Computed Substitutions in a Nanobody Against a TPM Domain-Containing Protein

The target was a TPM domain-containing protein from Alcaligenaceae, and the binder was a nanobody (VHH).

Target sequence: MAGNKLINSLGITQLSGVLIKRKYFNDRAVAELESYIRESETKHKAELVVAIETLPPSGQTLSQERALEVFGRLRVWDTPLNSGVLLYINLSVRTIEIIADRGIEVSNASWQSVCSGISTHFAQKQYMIGLKKGIEEITELLAENHMEDIENPEENRLSNKPHFL

Starting binder sequence: QVQLVESGGGLVQAGGSLRLSCAASGFTKSLAIMGWYRQAPGKEREFVAAILWSSGYTYYADSVKGRFTISRDNAKNTVYLQMNSLKPEDTAVYYCAVAELGGGNPYTLSRYWGQGTQVTVSS

Folding the sequences together gives this model.
Amino acid sequence: MAGNKLINSLGITQLSGVLIKRKYFNDRAVAELESYIRESETKHKAELVVAIETLPPSGQTLSQERALEVFGRLRVWDTPLNSGVLLYINLSVRTIEIIADRGIEVSNASWQSVCSGISTHFAQKQYMIGLKKGIEEITELLAENHMEDIENPEENRLSNKPHFL
Amino acid sequence: QVQLVESGGGLVQAGGSLRLSCAASGFTKSLAIMGWYRQAPGKEREFVAAILWSSGYTYYADSVKGRFTISRDNAKNTVYLQMNSLKPEDTAVYYCAVAELGGGNPYTLSRYWGQGTQVTVSS
Repeated sequence: MAGNKLINSLGITQLSGVLIKRKYFNDRAVAELESYIRESETKHKAELVVAIETLPPSGQTLSQERALEVFGRLRVWDTPLNSGVLLYINLSVRTIEIIADRGIEVSNASWQSVCSGISTHFAQKQYMIGLKKGIEEITELLAENHMEDIENPEENRLSNKPHFL
Repeated sequence: QVQLVESGGGLVQAGGSLRLSCAASGFTKSLAIMGWYRQAPGKEREFVAAILWSSGYTYYADSVKGRFTISRDNAKNTVYLQMNSLKPEDTAVYYCAVAELGGGNPYTLSRYWGQGTQVTVSS
């Protein structure tokens, strides 16, 4: 009985994330997100990584712990200026996390505002709108946090594509 | 305050092995990545290996994959780097590092570095 309940619960959660991805993140939408990320990186010296996960976190893993794992797995720390920023989204449980490396000087209140804004749109099933506005807000924050000019602007080491996990 | 103490460096012949240790204190274990970087003379500091403290998931630079193994001991707050099949190009100062989300800093990683331990691989 308990094993069947757990399996059914995981299946329901997994299906919810898969359905959201299928409905709102088709190839055209993904290409649009990629364009937003690429455009963002023309306006600042940071490296923005967007990761979107459809499966629920295993067990009782905290959202921040999973985001930190993703930060590590995608090597967001591997930047010349410690300037990686991860926007992590879990569609199945609708969590939003931001992790910024230490080279980024943006206040906790600003990051919290970005996450809250995205969360508000997700509650209305406005996934693409929320993500686009979130990327725009992150871009503005990163542009305001001026770093020394990058002598080799093509030394971006991280992918501009959203990562579906 | 986060404090990192490396040990285990030294001189070894090519093909040999060394085990580095890094004892850490003062970090928030549940939200931390701990690992090793190295810097050869005249070169930039480069990533070697890291472990996510909570899950034990490990990451390796391509140049050391299959030869080096990172591990942790939760009880001793210690990270180990087992280095096998050492090559002269592995000669560097090896630095232990911690990156964490702790205290009142839920979004921005703090990074801390040890003082380094020399590894010299002779041909």

Every structure and every binding effect reported here was computed, not measured at the bench. Residues are numbered sequentially along each chain shown, and "the baseline" is the best design to date.

1. Leu52Ile + Tyr107Val: predicted to be a far worse binder. In the starting design, Leu52 in CDR2 lay against target Leu68 and Glu69. Tyr107 in CDR3 touched target Ile98, Asn108, Trp111 and Gln112, and its backbone paired with that of Ala100. The model did not place either new residue reliably, so the replacement contacts cannot be described. Valine is smaller than tyrosine and lacks its ring, which may have left this broad contact unfilled. The baseline was unchanged.

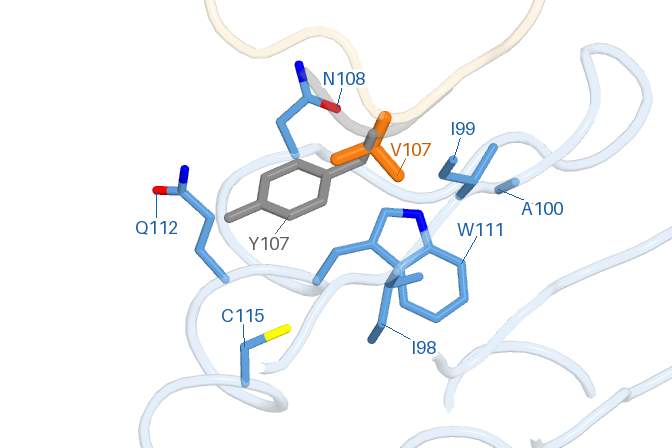
Close-up of Tyr107Val, with the old side chain in gray, the new one in orange and target residues Ile98, Ile99, Ala100, Asn108, Trp111, Gln112 and Cys115 in blue. Throughout, dashed lines are the polar contacts of just the one model drawn; some don't hold up in repeat predictions, and the text doesn't count them.

2. Predicted affinity after Leu52Ile + Tyr107Ser stood far below that of the baseline. The CDR2 change was the same as before, while CDR3 now offered a small polar side chain where Tyr107 had met target Ile98, Asn108, Trp111 and Gln112. Again the modelled position of both new residues was unreliable. Serine probably could not replace the aromatic surface of tyrosine, although the paired design did not separate the two effects. The baseline was kept.

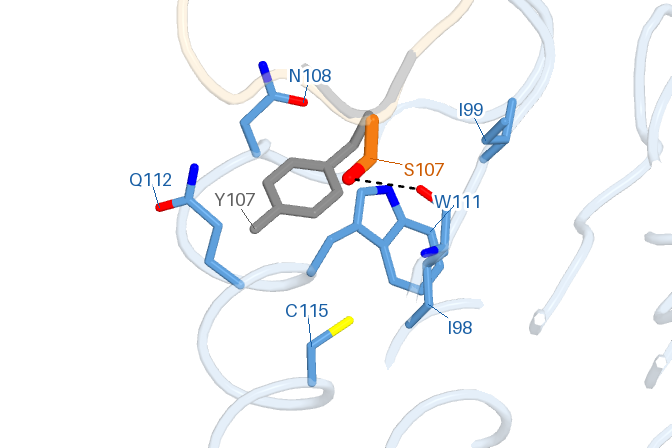
Close-up of Tyr107Ser with target residues Ile98, Ile99, Asn108, Trp111, Gln112 and Cys115.

3. Relative to the baseline, Ile33Leu + Leu52Ile was predicted to strengthen the association with the target. Ile33 in CDR1 had touched target Leu68; Leu33 kept that contact and added Trp77. In CDR2, Ile52 stayed against Glu69 but gave up Leu68. The gain may reflect the extra hydrophobic contact with Trp77, though the two substitutions were not tested apart. Leu52Ile was thus compatible with better predicted binding, which points to Tyr107 as the likelier source of the two earlier losses. This design became the baseline.

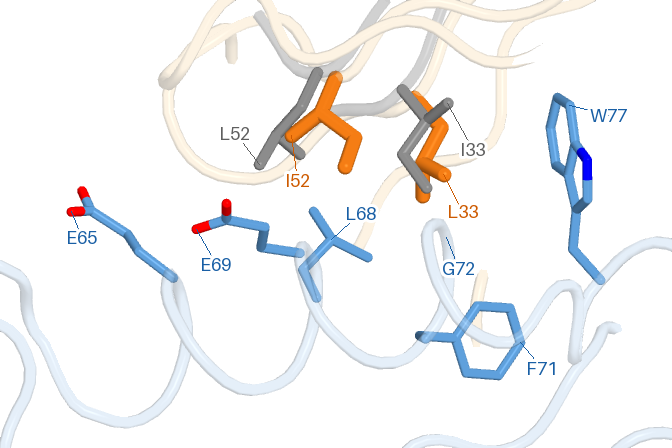
Close-up of Ile33Leu and Leu52Ile with target residues Glu65, Leu68, Glu69, Phe71, Gly72 and Trp77.

4. Predicted binding of the target after Ala99Lys + Gly103Pro improved. Both positions are in CDR3. Ala99 had rested on target Trp77, whereas Lys99 formed a hydrogen bond with Asn82 and a salt bridge with Asp101. Position 103 had no lasting target contact before or after. Nearby, the binder's Arg111 lost its hydrogen bond to the backbone of Trp77 and its own salt bridge with Asp101, and came close to the like-charged Arg102. A positive side chain at 99 plausibly suited the acidic Asp101. The design became the baseline.

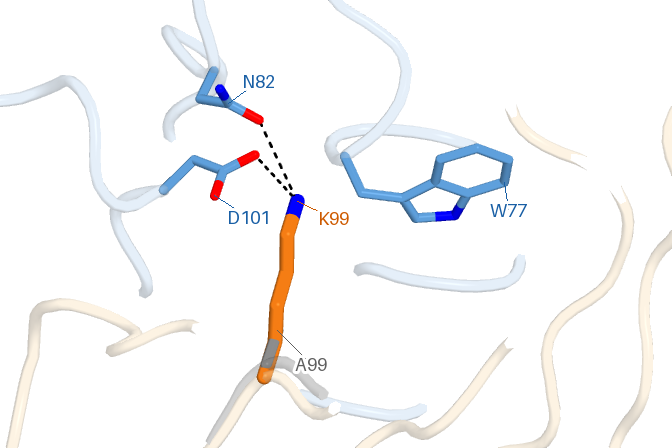
Close-up of Ala99Lys with target residues Trp77, Asn82 and Asp101.

5. Introducing Ser30His + Ala32Trp gave a large predicted decline in binding. Both positions are in CDR1. Ser30 had lain against target Glu65, and Ala32 had made only slight contact with Leu68. Neither new residue was placed with confidence, so their contacts remain unknown. Tryptophan is far larger than alanine and may not have fitted beside Leu68, but the histidine could also have contributed. The baseline was retained.

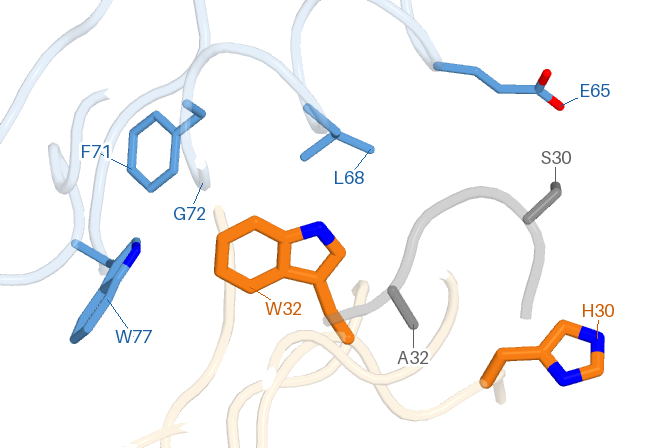
Close-up of Ala32Trp and Ser30His with target residues Glu65, Leu68, Phe71, Gly72 and Trp77.

6. Asn105Pro + Leu109Lys: predicted to be a far worse binder. In CDR3, Asn105 had made only marginal contact with target Asn108. Leu109 did much more: it touched Phe71, Ile99 and Asp101, and its backbone paired with that of Ala100. The model gave no dependable position for either replacement. A charged lysine was probably a poor substitute for leucine beside Phe71 and Ile99, although the proline's share is unresolved. The baseline did not change.

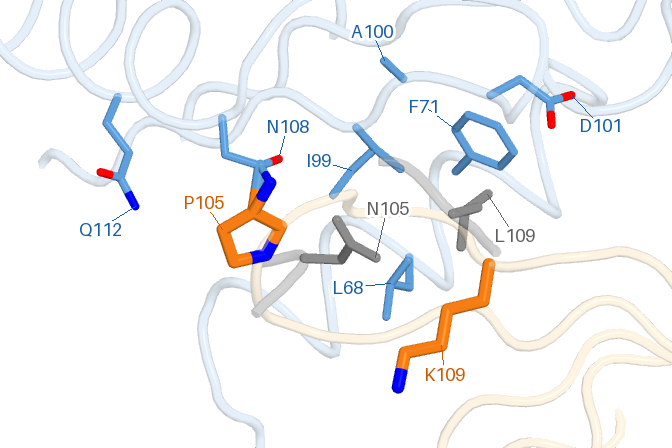
Close-up of Leu109Lys and Asn105Pro with target residues Leu68, Phe71, Ile99, Ala100, Asp101, Asn108 and Gln112.

7. Predicted affinity after Ala32Ile + Tyr57Gln stood below that of the baseline. Ile32 in CDR1 gained firm contact with target Leu68 and Phe71, but Gln57 in CDR2 lost the contact that Tyr57 had made with Arg73. Elsewhere, Ala50 reached Trp77, Ile52 reached Gly72 and Tyr59 reached Arg75, while Leu31 left Gln64 and Glu65 and Leu101 left Ile99. The new contacts evidently did not make up for those lost, and neither substitution can be singled out. The baseline stood.

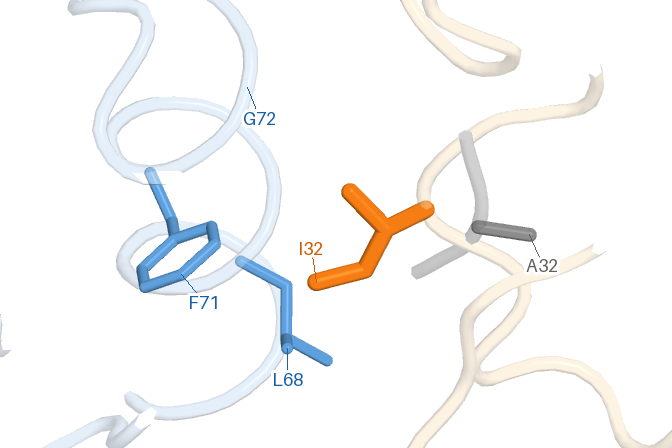
Close-up of Ala32Ile, with the old binder laid onto the new pose, and target residues Leu68, Phe71 and Gly72.

8. Relative to the baseline, Ser30Thr + Leu101Phe was predicted to weaken the association with the target. Thr30 in CDR1 kept only a slight contact with target Glu65. In CDR3, Phe101 held the Ile99 contact of Leu101 and added Gln64. Leu109 also gained Leu68 but lost Asp101, and Lys99 lost its hydrogen bond to Asn82. The larger ring at 101 may have disturbed its CDR3 neighbors, but the pair was not separated. The baseline remained in place.

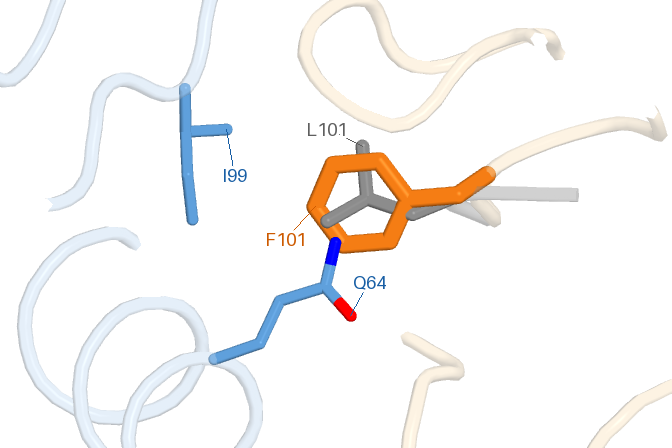
Close-up of Leu101Phe with target residues Gln64 and Ile99.

9. Predicted binding of the target after Tyr59Ile + Arg111Asp improved. Tyr59 in CDR2 had touched target Gly72 and Trp77 and hydrogen-bonded to Trp77; Ile59 kept only Gly72. In CDR3, Arg111 had hydrogen-bonded to Asn82 while lying against the like-charged Arg102. Asp111 formed a salt bridge with Arg102, despite sitting near the acidic Asp101. Ser54 also gained contact with Glu65, Lys99 with Trp77, and the backbone of Tyr60 hydrogen-bonded to Arg75. The better charge match with Arg102 is a plausible reason for the gain. This design became the baseline.

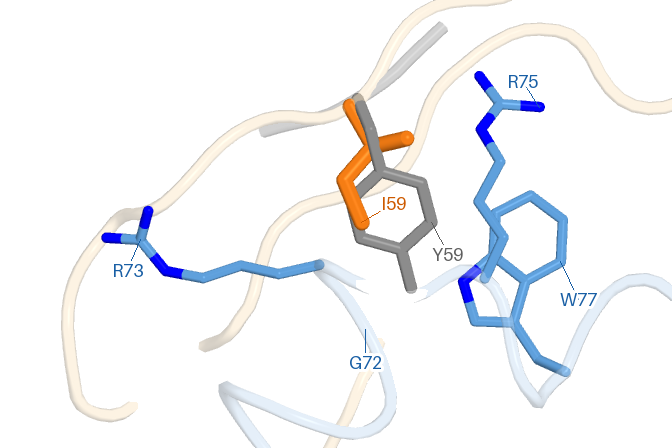
Close-up of Tyr59Ile with target residues Gly72, Arg73, Arg75 and Trp77.

10. Introducing Ile59Tyr + Lys99Ala gave a large predicted decline in binding. Tyr59 regained contact with target Trp77 while keeping Gly72. Ala99 touched Arg102 but lost the contact with Trp77, the hydrogen bond to Asn82 and the salt bridge with Asp101. Tyr37 gained a hydrogen bond to Arg102, whereas the Tyr60 backbone bond to Arg75 disappeared. Removing the positive charge that had paired with Asp101 may explain much of the drop, though Tyr59 changed at the same time. The baseline was kept.

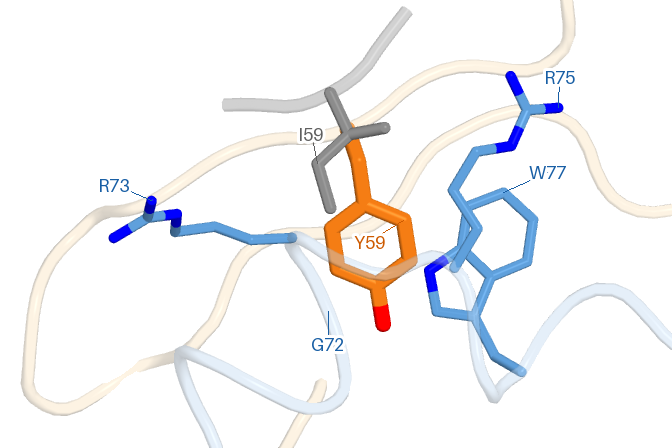
Close-up of Ile59Tyr with target residues Gly72, Arg73, Arg75 and Trp77.

11. Ile52Leu + Asp111Arg: predicted to be a far worse binder. Leu52 in CDR2 kept target Glu69 and recovered contact with Leu68. In CDR3, Arg111 still lay against Arg102, but the salt bridge made by Asp111 was replaced by two like charges close together. That repulsion is a reasonable explanation, with the caveat that position 52 changed too. The baseline was unaltered.

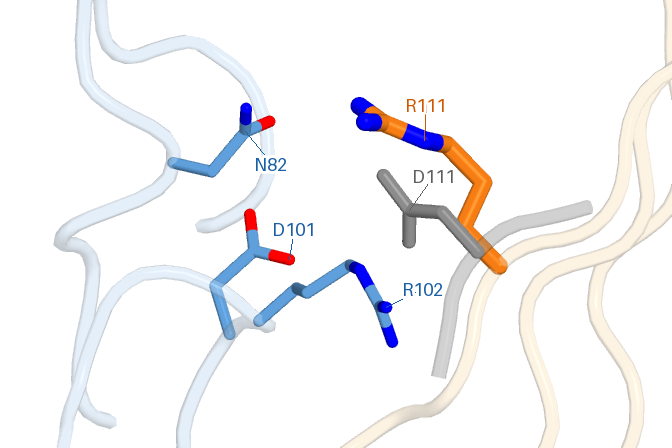
Close-up of Asp111Arg with target residues Asn82, Asp101 and Arg102.

12. Predicted affinity after Ile59Gln + Gly104Ser stood about level with that of the baseline. Gln59 in CDR2 exchanged the hydrophobic contact with target Gly72 for hydrogen bonds to the Gly72 backbone and to Trp77. In CDR3, Ser104 preserved the backbone hydrogen bond to Asn108 that Gly104 had made. Ser30 gained a hydrogen bond to Glu65, and Leu33 moved from Trp77 to Leu68 and Phe71, while Ser54 lost Glu65 and the Tyr60 backbone lost Arg75. These gains and losses may have roughly cancelled. The existing baseline was retained.

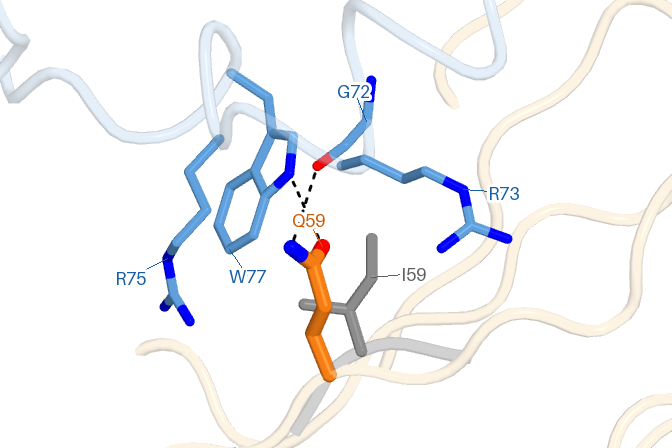
Close-up of Ile59Gln with target residues Gly72, Arg73, Arg75 and Trp77.

13. Relative to the baseline, Tyr57Ser + Tyr107Ser was predicted to weaken the association with the target greatly. Ser57 in CDR2 swapped contact with target Arg73 for a hydrogen bond to Glu69. In CDR3, Ser107 kept the backbone pairing with Ala100, added hydrogen bonds to the Ile98 backbone and to Asn108, and still touched Trp111. It no longer lay against Ile98, Asn108 or Gln112. The added hydrogen bonds apparently did not compensate for two lost aromatic side chains. The baseline stayed the same.

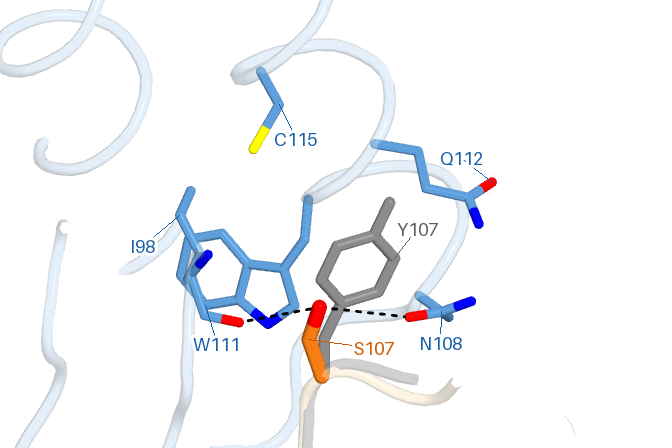
Close-up of Tyr107Ser with target residues Ile98, Asn108, Trp111, Gln112 and Cys115.

14. Predicted binding of the target after Tyr107Phe + Leu109Phe deteriorated sharply. Both positions are in CDR3. Phe107 retained every listed contact of Tyr107: target Ile98, Asn108, Trp111, Gln112 and the backbone pairing with Ala100. Phe109 likewise kept the contacts of Leu109 and added Leu68. Elsewhere, Leu101 gained Gln64, Ser54 lost Glu65, and Lys65 of the binder came near the like-charged Arg75. These contacts do not account for so large a drop. The baseline was not replaced.

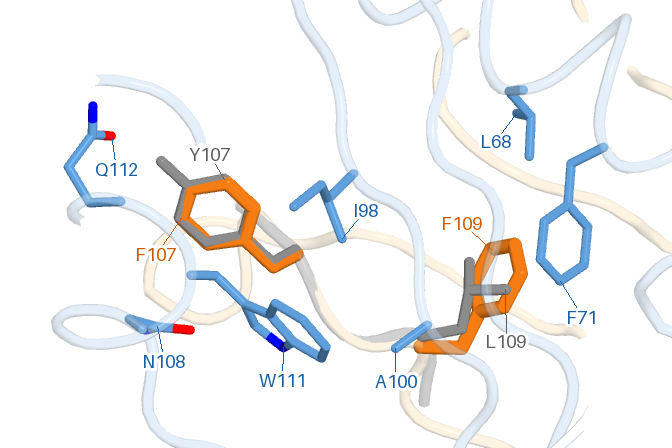
Close-up of Tyr107Phe and Leu109Phe with target residues Leu68, Phe71, Ile98, Ala100, Asn108, Trp111 and Gln112.

15. Introducing Asn105Asp + Tyr107Leu gave a large predicted decline in binding. Asp105 in CDR3 gained a hydrogen bond to target Asn108, where Asn105 had made no lasting contact. Leu107 kept the backbone pairing with Ala100 and the contacts with Asn108 and Trp111, and its backbone bonded to Asn108, but Ile98 and Gln112 were lost. The backbone bond from Gly104 to Asn108 also went. Leucine, though hydrophobic, probably covered less of this surface than tyrosine. The baseline held.

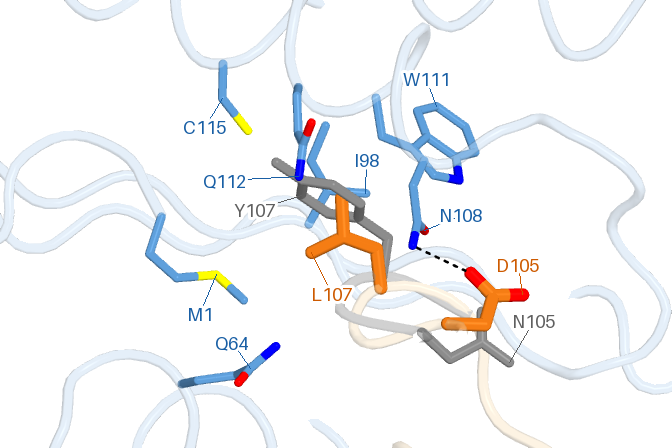
Close-up of Tyr107Leu and Asn105Asp with target residues Met1, Gln64, Ile98, Asn108, Trp111, Gln112 and Cys115.

16. Ile59Tyr + Lys99Glu: predicted to be a far worse binder. Tyr59 in CDR2 touched target Gly72 and Arg73. In CDR3, Glu99 formed a salt bridge with Arg102 but sat near the like-charged Asp101, giving up Lys99's bonds to Asp101 and Asn82 and its contact with Trp77. Leu33 also lost Trp77, Ser54 lost Glu65 and the Tyr60 backbone lost Arg75. Reversing the charge beside Asp101 was a likely handicap, though Tyr59 may have added to it. The baseline was kept.

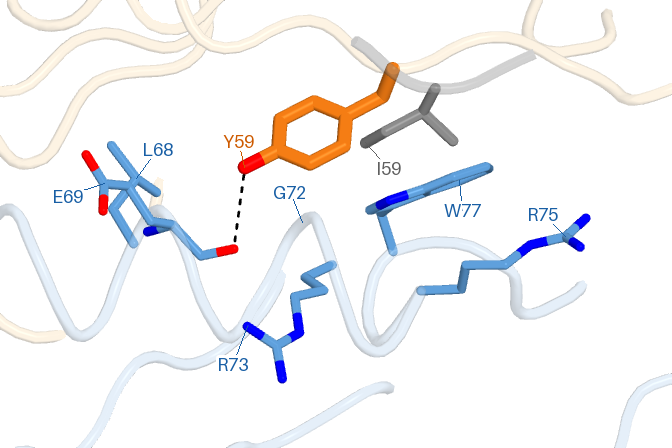
Close-up of Ile59Tyr with target residues Leu68, Glu69, Gly72, Arg73, Arg75 and Trp77.

17. Predicted affinity after Leu31Ala + Pro106Val stood below that of the baseline. In CDR1, Leu31 had covered target Gln64 and Glu65; Ala31 made only a faint contact with Leu68. In CDR3, Val106 preserved the backbone hydrogen bond to Gln64 but lost Pro106's contact with Asn108. Leu101 gained Gln64, while Ser54 lost Glu65. The shorter alanine probably left part of the surface uncovered, but the valine's effect was not isolated. The baseline was unchanged.

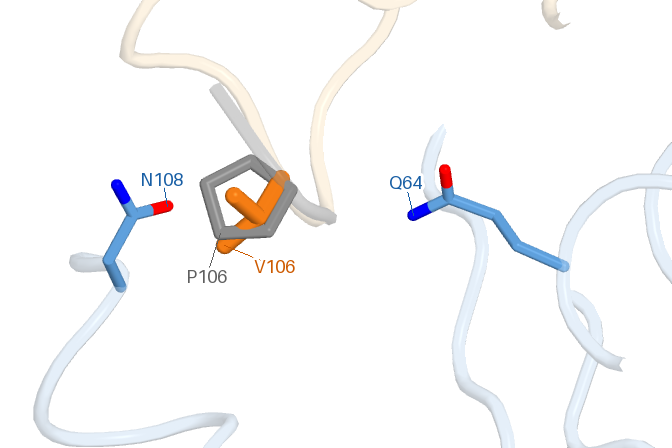
Close-up of Pro106Val with target residues Gln64 and Asn108.

18. Relative to the baseline, Tyr57Asn + Leu101Ser was predicted to weaken the association with the target greatly. Asn57 in CDR2 replaced the contact with target Arg73 by a hydrogen bond to Glu69. In CDR3, Ser101 lost Ile99 and made only a slight contact with Gln64. The Tyr60 backbone bond to Arg75, Pro106's contact with Asn108 and Leu109's contact with Asp101 were lost as well. Two larger side chains had given way to small polar ones, which may have reduced the buried surface. The baseline did not change.

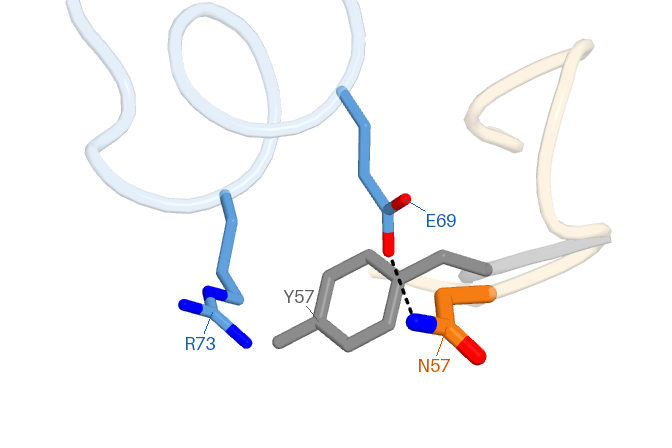
Close-up of Tyr57Asn with target residues Glu69 and Arg73.

The best design overall was therefore the one carrying Ile33Leu, Leu52Ile, Tyr59Ile, Ala99Lys, Gly103Pro and Arg111Asp. It was predicted to bind far better than the starting design, with a confidently modelled interface.

Final binder sequence: QVQLVESGGGLVQAGGSLRLSCAASGFTKSLALMGWYRQAPGKEREFVAAIIWSSGYTIYADSVKGRFTISRDNAKNTVYLQMNSLKPEDTAVYYCAVKELGPGNPYTLSDYWGQGTQVTVSS

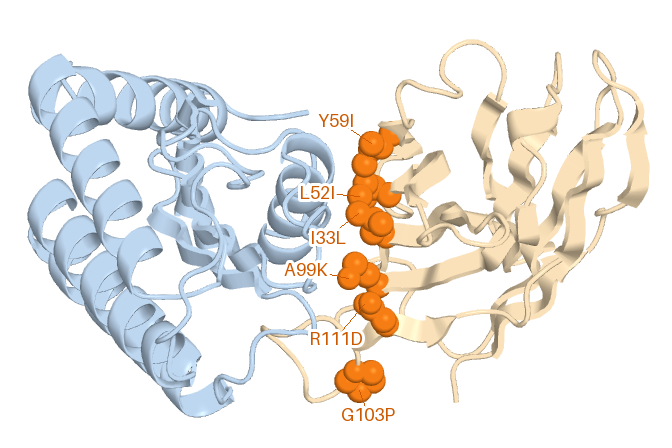
The whole final complex, with the target in pale blue, the binder in pale orange and the side chains that differ from the start as orange spheres.

The predictions favored a binder whose CDR3 carries most of the interface. Position 107 called for tyrosine against target Ile98, Asn108, Trp111 and Gln112: valine, serine, leucine and phenylalanine all accompanied large predicted losses. The phenylalanine result is the least clear, because position 109 changed with it. Position 109 favored leucine beside Phe71 and Ile99; lysine and phenylalanine both fared badly, each in a pair. Leucine was also preferred at 101, where serine and phenylalanine appeared only in weaker designs.

Charge placement mattered next. The predictions favored lysine at 99, facing Asp101, and aspartate at 111, facing Arg102. With aspartate at 111, alanine or glutamate at 99 coincided with large losses, though Ile59Tyr was present both times. Returning arginine to 111 was also unfavorable, alongside a change at 52.

In CDR2, tyrosine at 57 was favored for its contact with Arg73; glutamine, serine and asparagine all came with losses, always in pairs. Position 59 was more permissive, with isoleucine and glutamine giving similar predictions. In CDR1, leucine at 33 and 31 looked suitable, while bulkier side chains at 32 were best avoided, with the same doubt about paired changes. Overall, the predictions favored keeping the large hydrophobic and aromatic contacts, matching charges to Asp101 and Arg102, and not counting on a few new hydrogen bonds to repay lost surface.